Reading a minibinder interface, edit by edit

The target is a DUF3846 domain-containing protein from Microbacteriaceae.

Target sequence: MVRSIVIPHDPARSPRLRHLATASEFQAAVDGWLEPIEMPTLGVTVYVNEAARREHHPINCRAMALWWLYSAEPTEYPIFLGDVVLTGTGAEEDEVLLEQIVRDVFEEREFVVQVMPHGRGPWQDSFARFTDVFDAATWCMLLVSTLRPGAGVRLQSRAPERDGSARHDRGGDALW

Starting binder: VRSMDSYDILRFIIIILIEPMIERLKKELKKMEEDEDVDPEELEKKKEYLEFLEDVLESMKEKEEEQ

A model of the two together, with the target as the first chain:
Amino acid sequence: MVRSIVIPHDPARSPRLRHLATASEFQAAVDGWLEPIEMPTLGVTVYVNEAARREHHPINCRAMALWWLYSAEPTEYPIFLGDVVLTGTGAEEDEVLLEQIVRDVFEEREFVVQVMPHGRGPWQDSFARFTDVFDAATWCMLLVSTLRPGAGVRLQSRAPERDGSARHDRGGDALW
Amino acid sequence: VRSMDSYDILRFIIIILIEPMIERLKKELKKMEEDEDVDPEELEKKKEYLEFLEDVLESMKEKEEEQ
Repeated sequence: MVRSIVIPHDPARSPRLRHLATASEFQAAVDGWLEPIEMPTLGVTVYVNEAARREHHPINCRAMALWWLYSAEPTEYPIFLGDVVLTGTGAEEDEVLLEQIVRDVFEEREFVVQVMPHGRGPWQDSFARFTDVFDAATWCMLLVSTLRPGAGVRLQSRAPERDGSARHDRGGDALW
Repeated sequence: VRSMDSYDILRFIIIILIEPMIERLKKELKKMEEDEDVDPEELEKKKEYLEFLEDVLESMKEKEEEQ
């Protein structure tokens, strides 16, 4: 039994945290036969419907946003189609990354967008604050698209007041 | 496999994700305008964010059509 993040492709449907154990449960979550996509840089396996391309399933934009947000230096963009399940590999080192993603998607957090406008110098807090990691990732992708080439954009995840902050430096640096 | 340029993929994802974000922000602003306890500076900041998002979305859609 492994902790799993179910992300529907339909943005009107909320992500869900599950403890999936059987092939039937995974197959129900993607609505079909499983295709595993190994994402070792994220420490997860992404399960999709193996027929998704043939059946023209829509791009899962939220799953793509998570991959973008947590990838340090992507060289190629995977394309995730249809409903997806992100799950751990079972290795202890990979559980740390999965737990960060679970916290960012499901717990109350404050996300602060930081910028490095000239591509050097210290990271500067912007005024952009979010409580939804997908909104925060969208804003970061937007800034990357609109800022000068070489500018830095990243996301910091901060716990609300009580227990200090968690950083996104490993998975929150949205450098392209 | 992959047939799209990285910028094309990124732009497509942004367009799809930003529209619901704008809708949620509009609903939040409507509630804030009805709440007398809301900090006026926070309200103005969110209005500026909404205007920025709407301008950028329009710009991205225009650029896509030109290509």

All structures and binding changes here are computed predictions, not measurements.

Which way does predicted affinity move with V1D, L10W and L17F? In the binder's first helix, Leu10 rests on target Met141, and Leu17 on target Cys61 and Thr138. Val1, in a loop, has no steady contact.

Result: Sharply downward. No reliable bound structure emerges from the prediction. The larger rings may crowd the interface, though no single edit can be blamed. The starting binder remains the parent, the design on which edits are made until one improves on it.

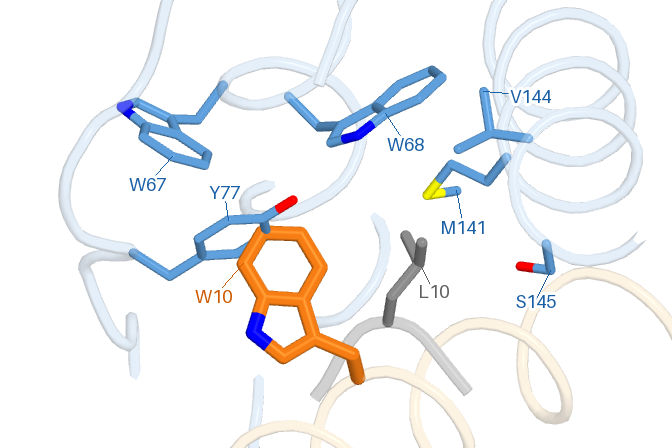
L10W near target Trp68, Tyr77 and Met141, with the old side chain gray, the new one orange and target residues blue. Only one of the repeated predictions is pictured each time, with dashes for its possible hydrogen bonds; a bond that most other predictions lack is treated as absent in the text.

Does a design with V1I and L10F, changing the same loop position and Met141 contact, retain less affinity than the parent?

Result: No, it is predicted to retain about the same, and the parent stays. Phe10 touches target Trp68, Tyr77, Met141 and Val144, while binder Tyr49 loses a hydrogen bond to the target's Phe127 backbone. Broader packing need not mean a better design.

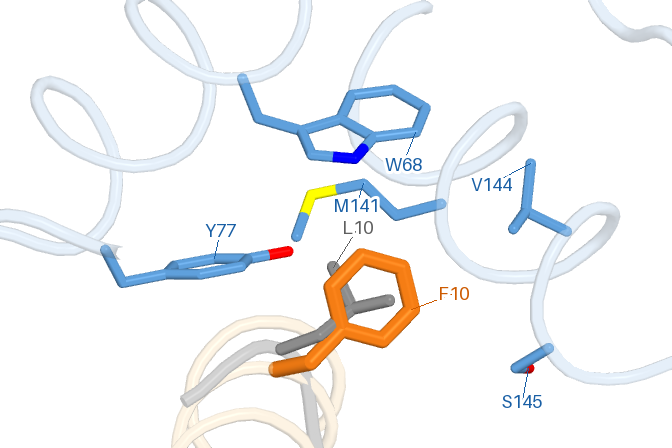
L10F beside target Trp68, Tyr77, Met141 and Val144.

Would I9A and I14V hurt binding? In the first helix, Ile9 lies against target Tyr77 and Ile79, and Ile14 against target Met141 and Leu142.

Result: Yes, they are predicted to hurt badly. The binder cannot be placed with confidence, perhaps because shortening these side chains removes needed hydrophobic packing.

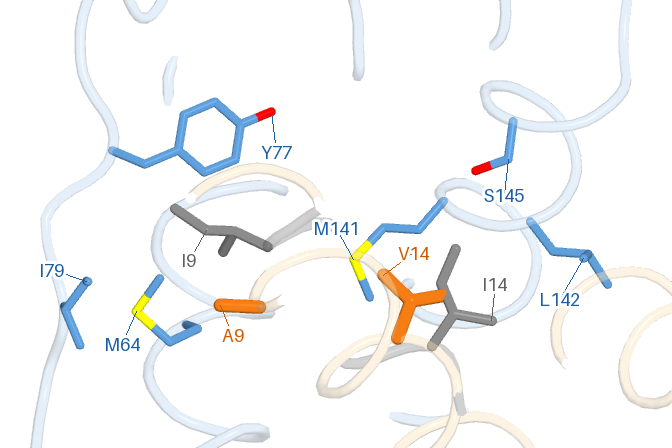
I9A and I14V with target Tyr77, Ile79, Met141 and Leu142.

Is R2W with I14M beneficial, detrimental or neutral? The binder's loop residue Arg2 has no steady partner, while Ile14 meets target Met141 and Leu142.

Result: Neutral in the prediction, so neither is kept. Trp2 grazes target Ile79, and Met14 keeps both partners, suggesting that a flexible hydrophobic chain can substitute here.

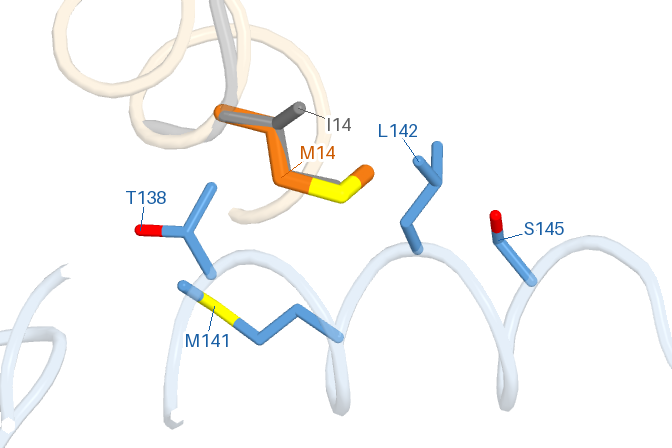
I14M beside target Met141 and Leu142.

Do F12I, I14Y and I18H make a weaker or stronger partner? Besides Ile14, they replace first-helix Phe12, which covers target Ile59 and Cys61, and Ile18, which brushes target Thr138 and Leu142.

Result: Much weaker, the model predicts, with no dependable binding arrangement. Rings bearing polar groups may fit poorly around target Leu142, but the edits cannot be separated.

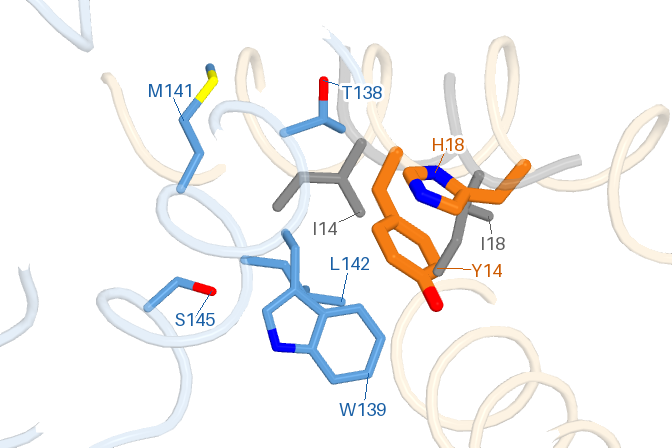
I14Y and I18H near target Thr138, Met141 and Leu142.

Where does affinity go with F12Y, L53V and E64L? Binder Phe12 contacts target Ile59 and Cys61. In the second helix, Leu53 touches target Trp139, and Glu64 has no lasting contact.

Result: Upward in the prediction, and this becomes the parent. Tyr12 and Val53 keep the same partners, and Leu64 gains none. Elsewhere, binder Leu25 and Lys46 now meet target Trp176, and Lys46 hydrogen-bonds to the target's Ala174 backbone. These additions may help, but which edit brings them about is unclear.

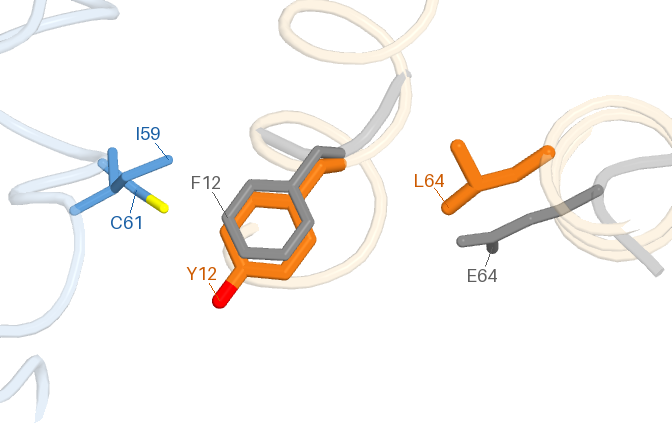
F12Y and E64L, with target Ile59 and Cys61.

Does the binder hold less affinity after I18P and R24L? In this parent's first helix, Ile18 sits against target Thr138 and Leu142, and Arg24 forms a salt bridge with target Asp135.

Result: Yes, far less is predicted, and no convincing complex forms. Proline can disrupt a helix and leucine cannot pair with a charge, so either could contribute.

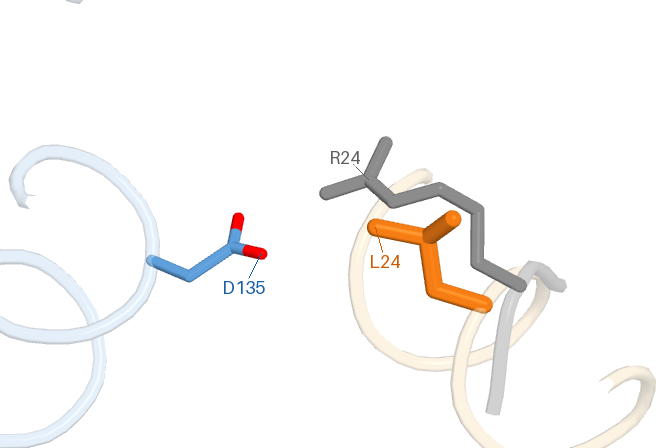
R24L beside target Asp135.

Would I13V and E28D, both in the first helix, harm binding? Ile13 nestles among target Cys61, Met64 and Met141, while Glu28 skims target Asp173, Ala174 and Trp176.

Result: No, little effect is expected, and the parent stays. Val13 keeps the same partners, so a slightly smaller branched chain seems sufficient. Asp28 only brushes target Leu175 and Trp176.

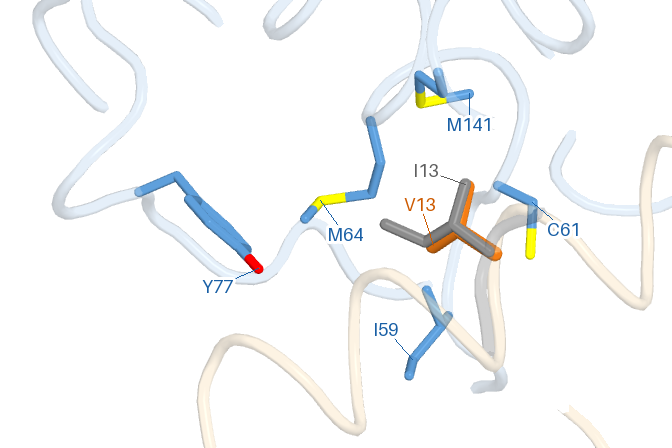
I13V among target Cys61, Met64 and Met141.

Which label fits L17V with V56F: beneficial, detrimental or neutral? Binder Leu17 contacts target Cys61, Arg62 and Thr138, and second-helix Val56 contacts target Leu142 and Thr146.

Result: Strongly detrimental, as modelled, leaving the binder's placement uncertain. Phenylalanine may be too bulky at position 56, and valine, which branches close to the backbone, may fit poorly at 17.

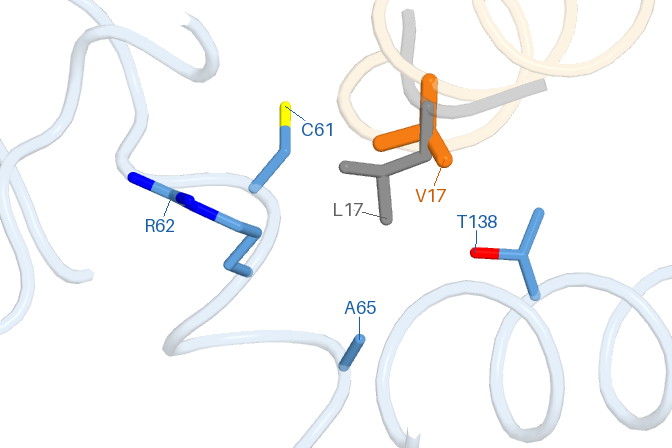
L17V near target Cys61, Arg62 and Thr138.

Is a design with L17P and E28Y a weaker or stronger partner? It replaces that same leucine and the glutamate lightly touching the target around Trp176.

Result: Far weaker by prediction, without a trustworthy bound structure. Proline lacks the backbone hydrogen that helical bonding needs, so it plausibly distorts the middle of the first helix.

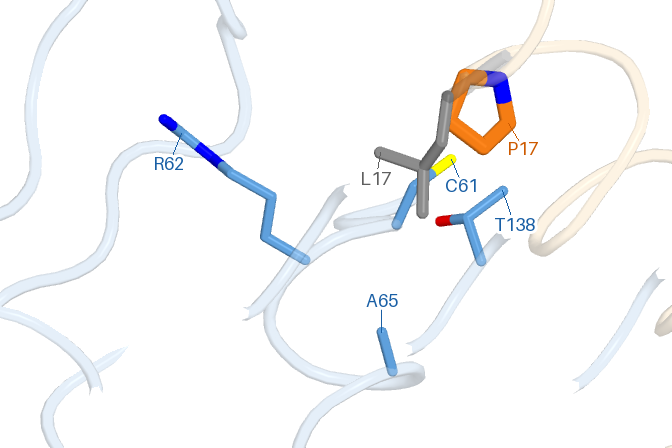
L17P near target Cys61, Arg62 and Thr138.

In which direction do L25E, L29N and F52Q move affinity? First-helix Leu25 and Leu29 lean on target Trp176, while second-helix Phe52 grazes target Leu142 and Thr146.

Result: Downward, in the model. None of the polar replacements holds a steady contact, and binder Lys46 loses target Ala174 and Trp176. Removing hydrophobic surface beside that tryptophan is a likely contributor.

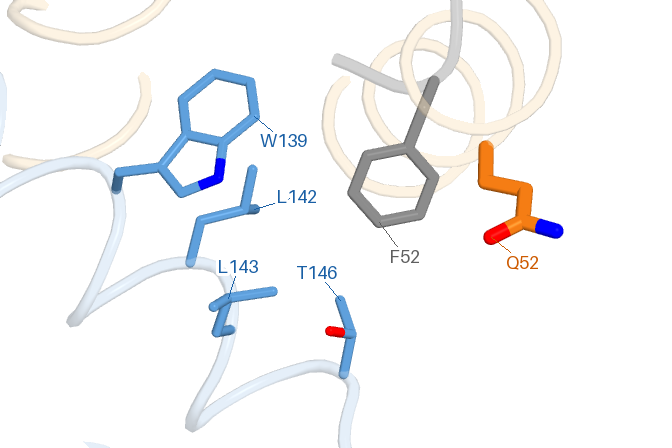
F52Q near target Trp139, Leu142 and Thr146.

Do I9A and I14M leave less affinity than the parent has? Binder Ile9 now rests on target Ile79, and Ile14 on target Met141 and Leu142.

Result: Yes, much less is predicted, and the bound arrangement is uncertain. Met14 is tolerated in an earlier design, whereas both designs with Ala9 fare badly. That points to lost packing at position 9, although I9A has not been tried alone.

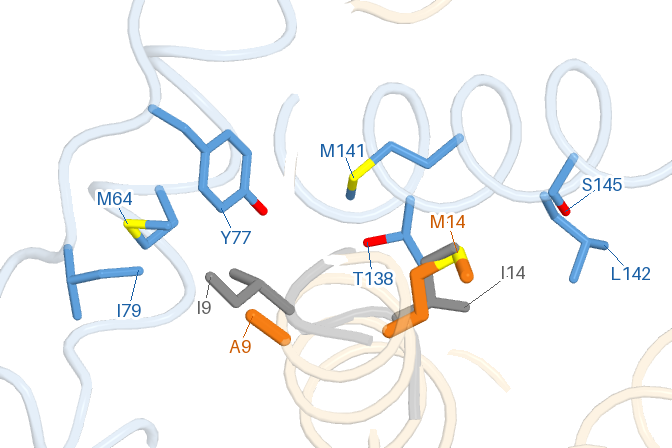
I9A and I14M with target Tyr77, Ile79, Met141 and Leu142.

Would I14E and Y49R hurt the binder's grip? Binder Ile14 touches target Met141 and Leu142, and second-helix Tyr49 lies among target Phe127, Trp139 and Trp176.

Result: Yes, computed affinity falls steeply, and no reliable placement is found. Both edits put charges against largely nonpolar surfaces, which probably cannot repay the cost of stripping away their water.

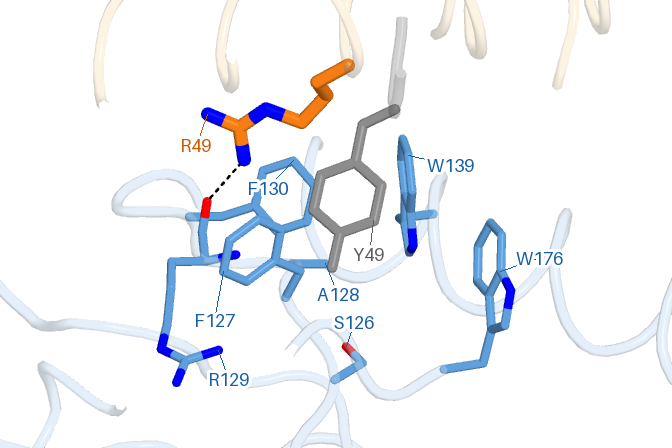
Y49R near target Phe127, Trp139 and Trp176.

Are E28A and L29R together beneficial, detrimental or neutral? Binder Glu28 lightly touches the target's tail, where binder Leu29 rests on target Trp176.

Result: Detrimental in the prediction, so the parent stays. Neither new residue keeps a steady contact, and binder Lys46 again loses target Ala174 and Trp176. As with the earlier polar replacement of Leu29, the tail may be losing a hydrophobic resting place.

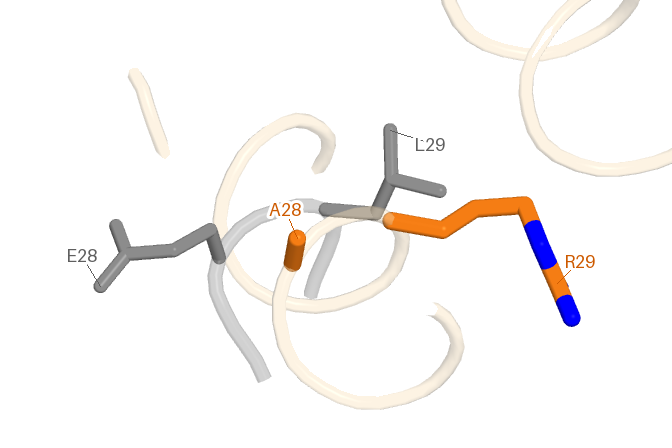
E28A and L29R, with no target residue close enough to be drawn.

Do L10Q and V56G make a weaker or stronger partner? Binder Leu10 meets target Met141, and Val56 sits against target Leu142 and Thr146.

Result: Stronger, the model suggests, and this is the new parent. Gln10 lies against target Tyr77 and hydrogen-bonds to it, while Gly56 only grazes target Leu142. Binder Tyr49 gains contact with target Ala128 and a hydrogen bond to the target's Arg129 backbone. These gains may outweigh binder Ile14 leaving target Leu142 and binder Lys46 losing its hydrogen bond, but neither edit can be credited alone.

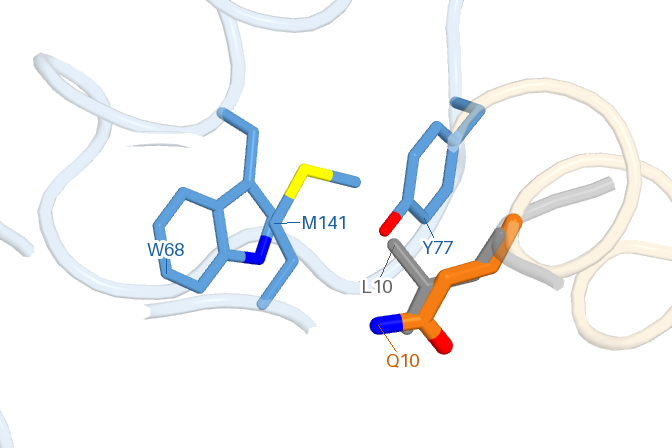
L10Q beside target Trp68, Tyr77 and Met141.

Which way does affinity move with R2M and L17N? Binder Arg2 still has no steady partner, while Leu17 lies against target Cys61, Arg62 and Thr138.

Result: Upward, as computed, and both edits pass into the parent. Met2 makes no lasting contact, and Asn17 merely brushes target Cys61 and Thr138. The binder shifts, bringing its Gln10, Ile14 and Ile18 onto target Met141, Leu142 and Trp139, respectively. Among the losses is binder Arg24's salt bridge, which therefore seems dispensable. The new seating may explain the gain; the edited residues' own contacts do not.

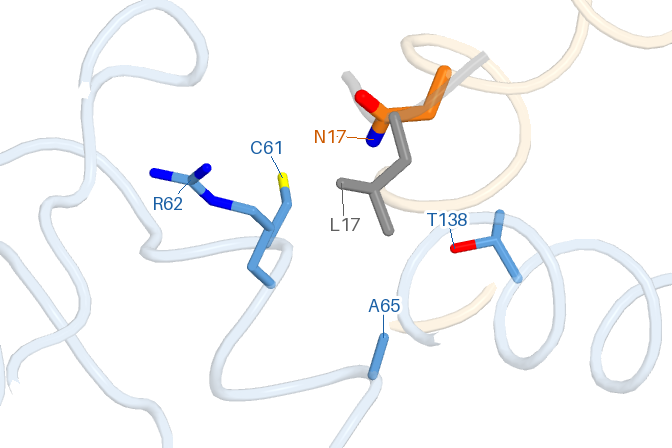
L17N near target Cys61, Arg62 and Thr138.

Does a design with I13V and I18L retain less affinity? Binder Ile13 contacts target Cys61, Met64 and Met141, and Ile18 contacts target Thr138, Trp139 and Leu142.

Result: No, about the same is predicted, and the parent stays. Val13 keeps its partners, while Leu18 keeps only target Thr138. Binder Asn17 gains a hydrogen bond to the target's Cys61 backbone, perhaps offsetting lost packing around target Trp139.

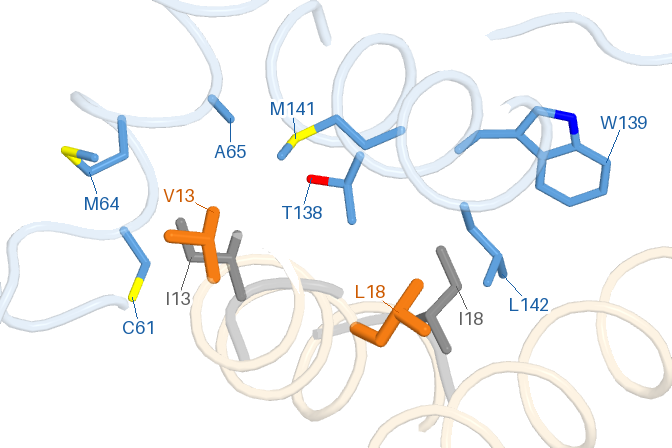
I13V and I18L with target Cys61, Met64, Thr138, Trp139 and Met141.

The best design overall carries R2M, L10Q, F12Y, L17N, L53V, V56G and E64L. It is predicted to be far better than the start, with a confidently modelled interface.

Final binder: VMSMDSYDIQRYIIIINIEPMIERLKKELKKMEEDEDVDPEELEKKKEYLEFVEDGLESMKEKLEEQ

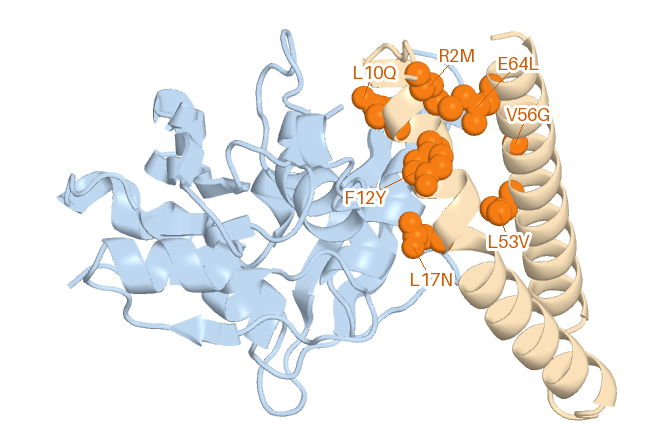
The final complex, with the target pale blue, the binder pale orange and side chains that differ from the start as orange spheres.

For this target, the predictions favor a largely hydrophobic face on the binder's first helix. Ile9 covers target Ile79, isoleucine or valine at 13 fits among target Cys61, Met64 and Met141, and isoleucine or methionine at 14 meets target Met141 and Leu142. Binder Ile18, Met21, Ile22 and Leu25 gather around target Trp139, joined from the second helix by Val53 and by Tyr49, which offers both an aromatic ring and hydrogen bonds. Uncharged amides at binder positions 10 and 17, and glycine at 56, appear in improved designs, though always alongside other edits.

The predictions disfavor designs with proline in the first helix, alanine at 9, charges at 14 and 49, a bulky ring at 17 or 56, or polar replacements for the leucines at 25 and 29. Each of those cautions is inferred from combined edits.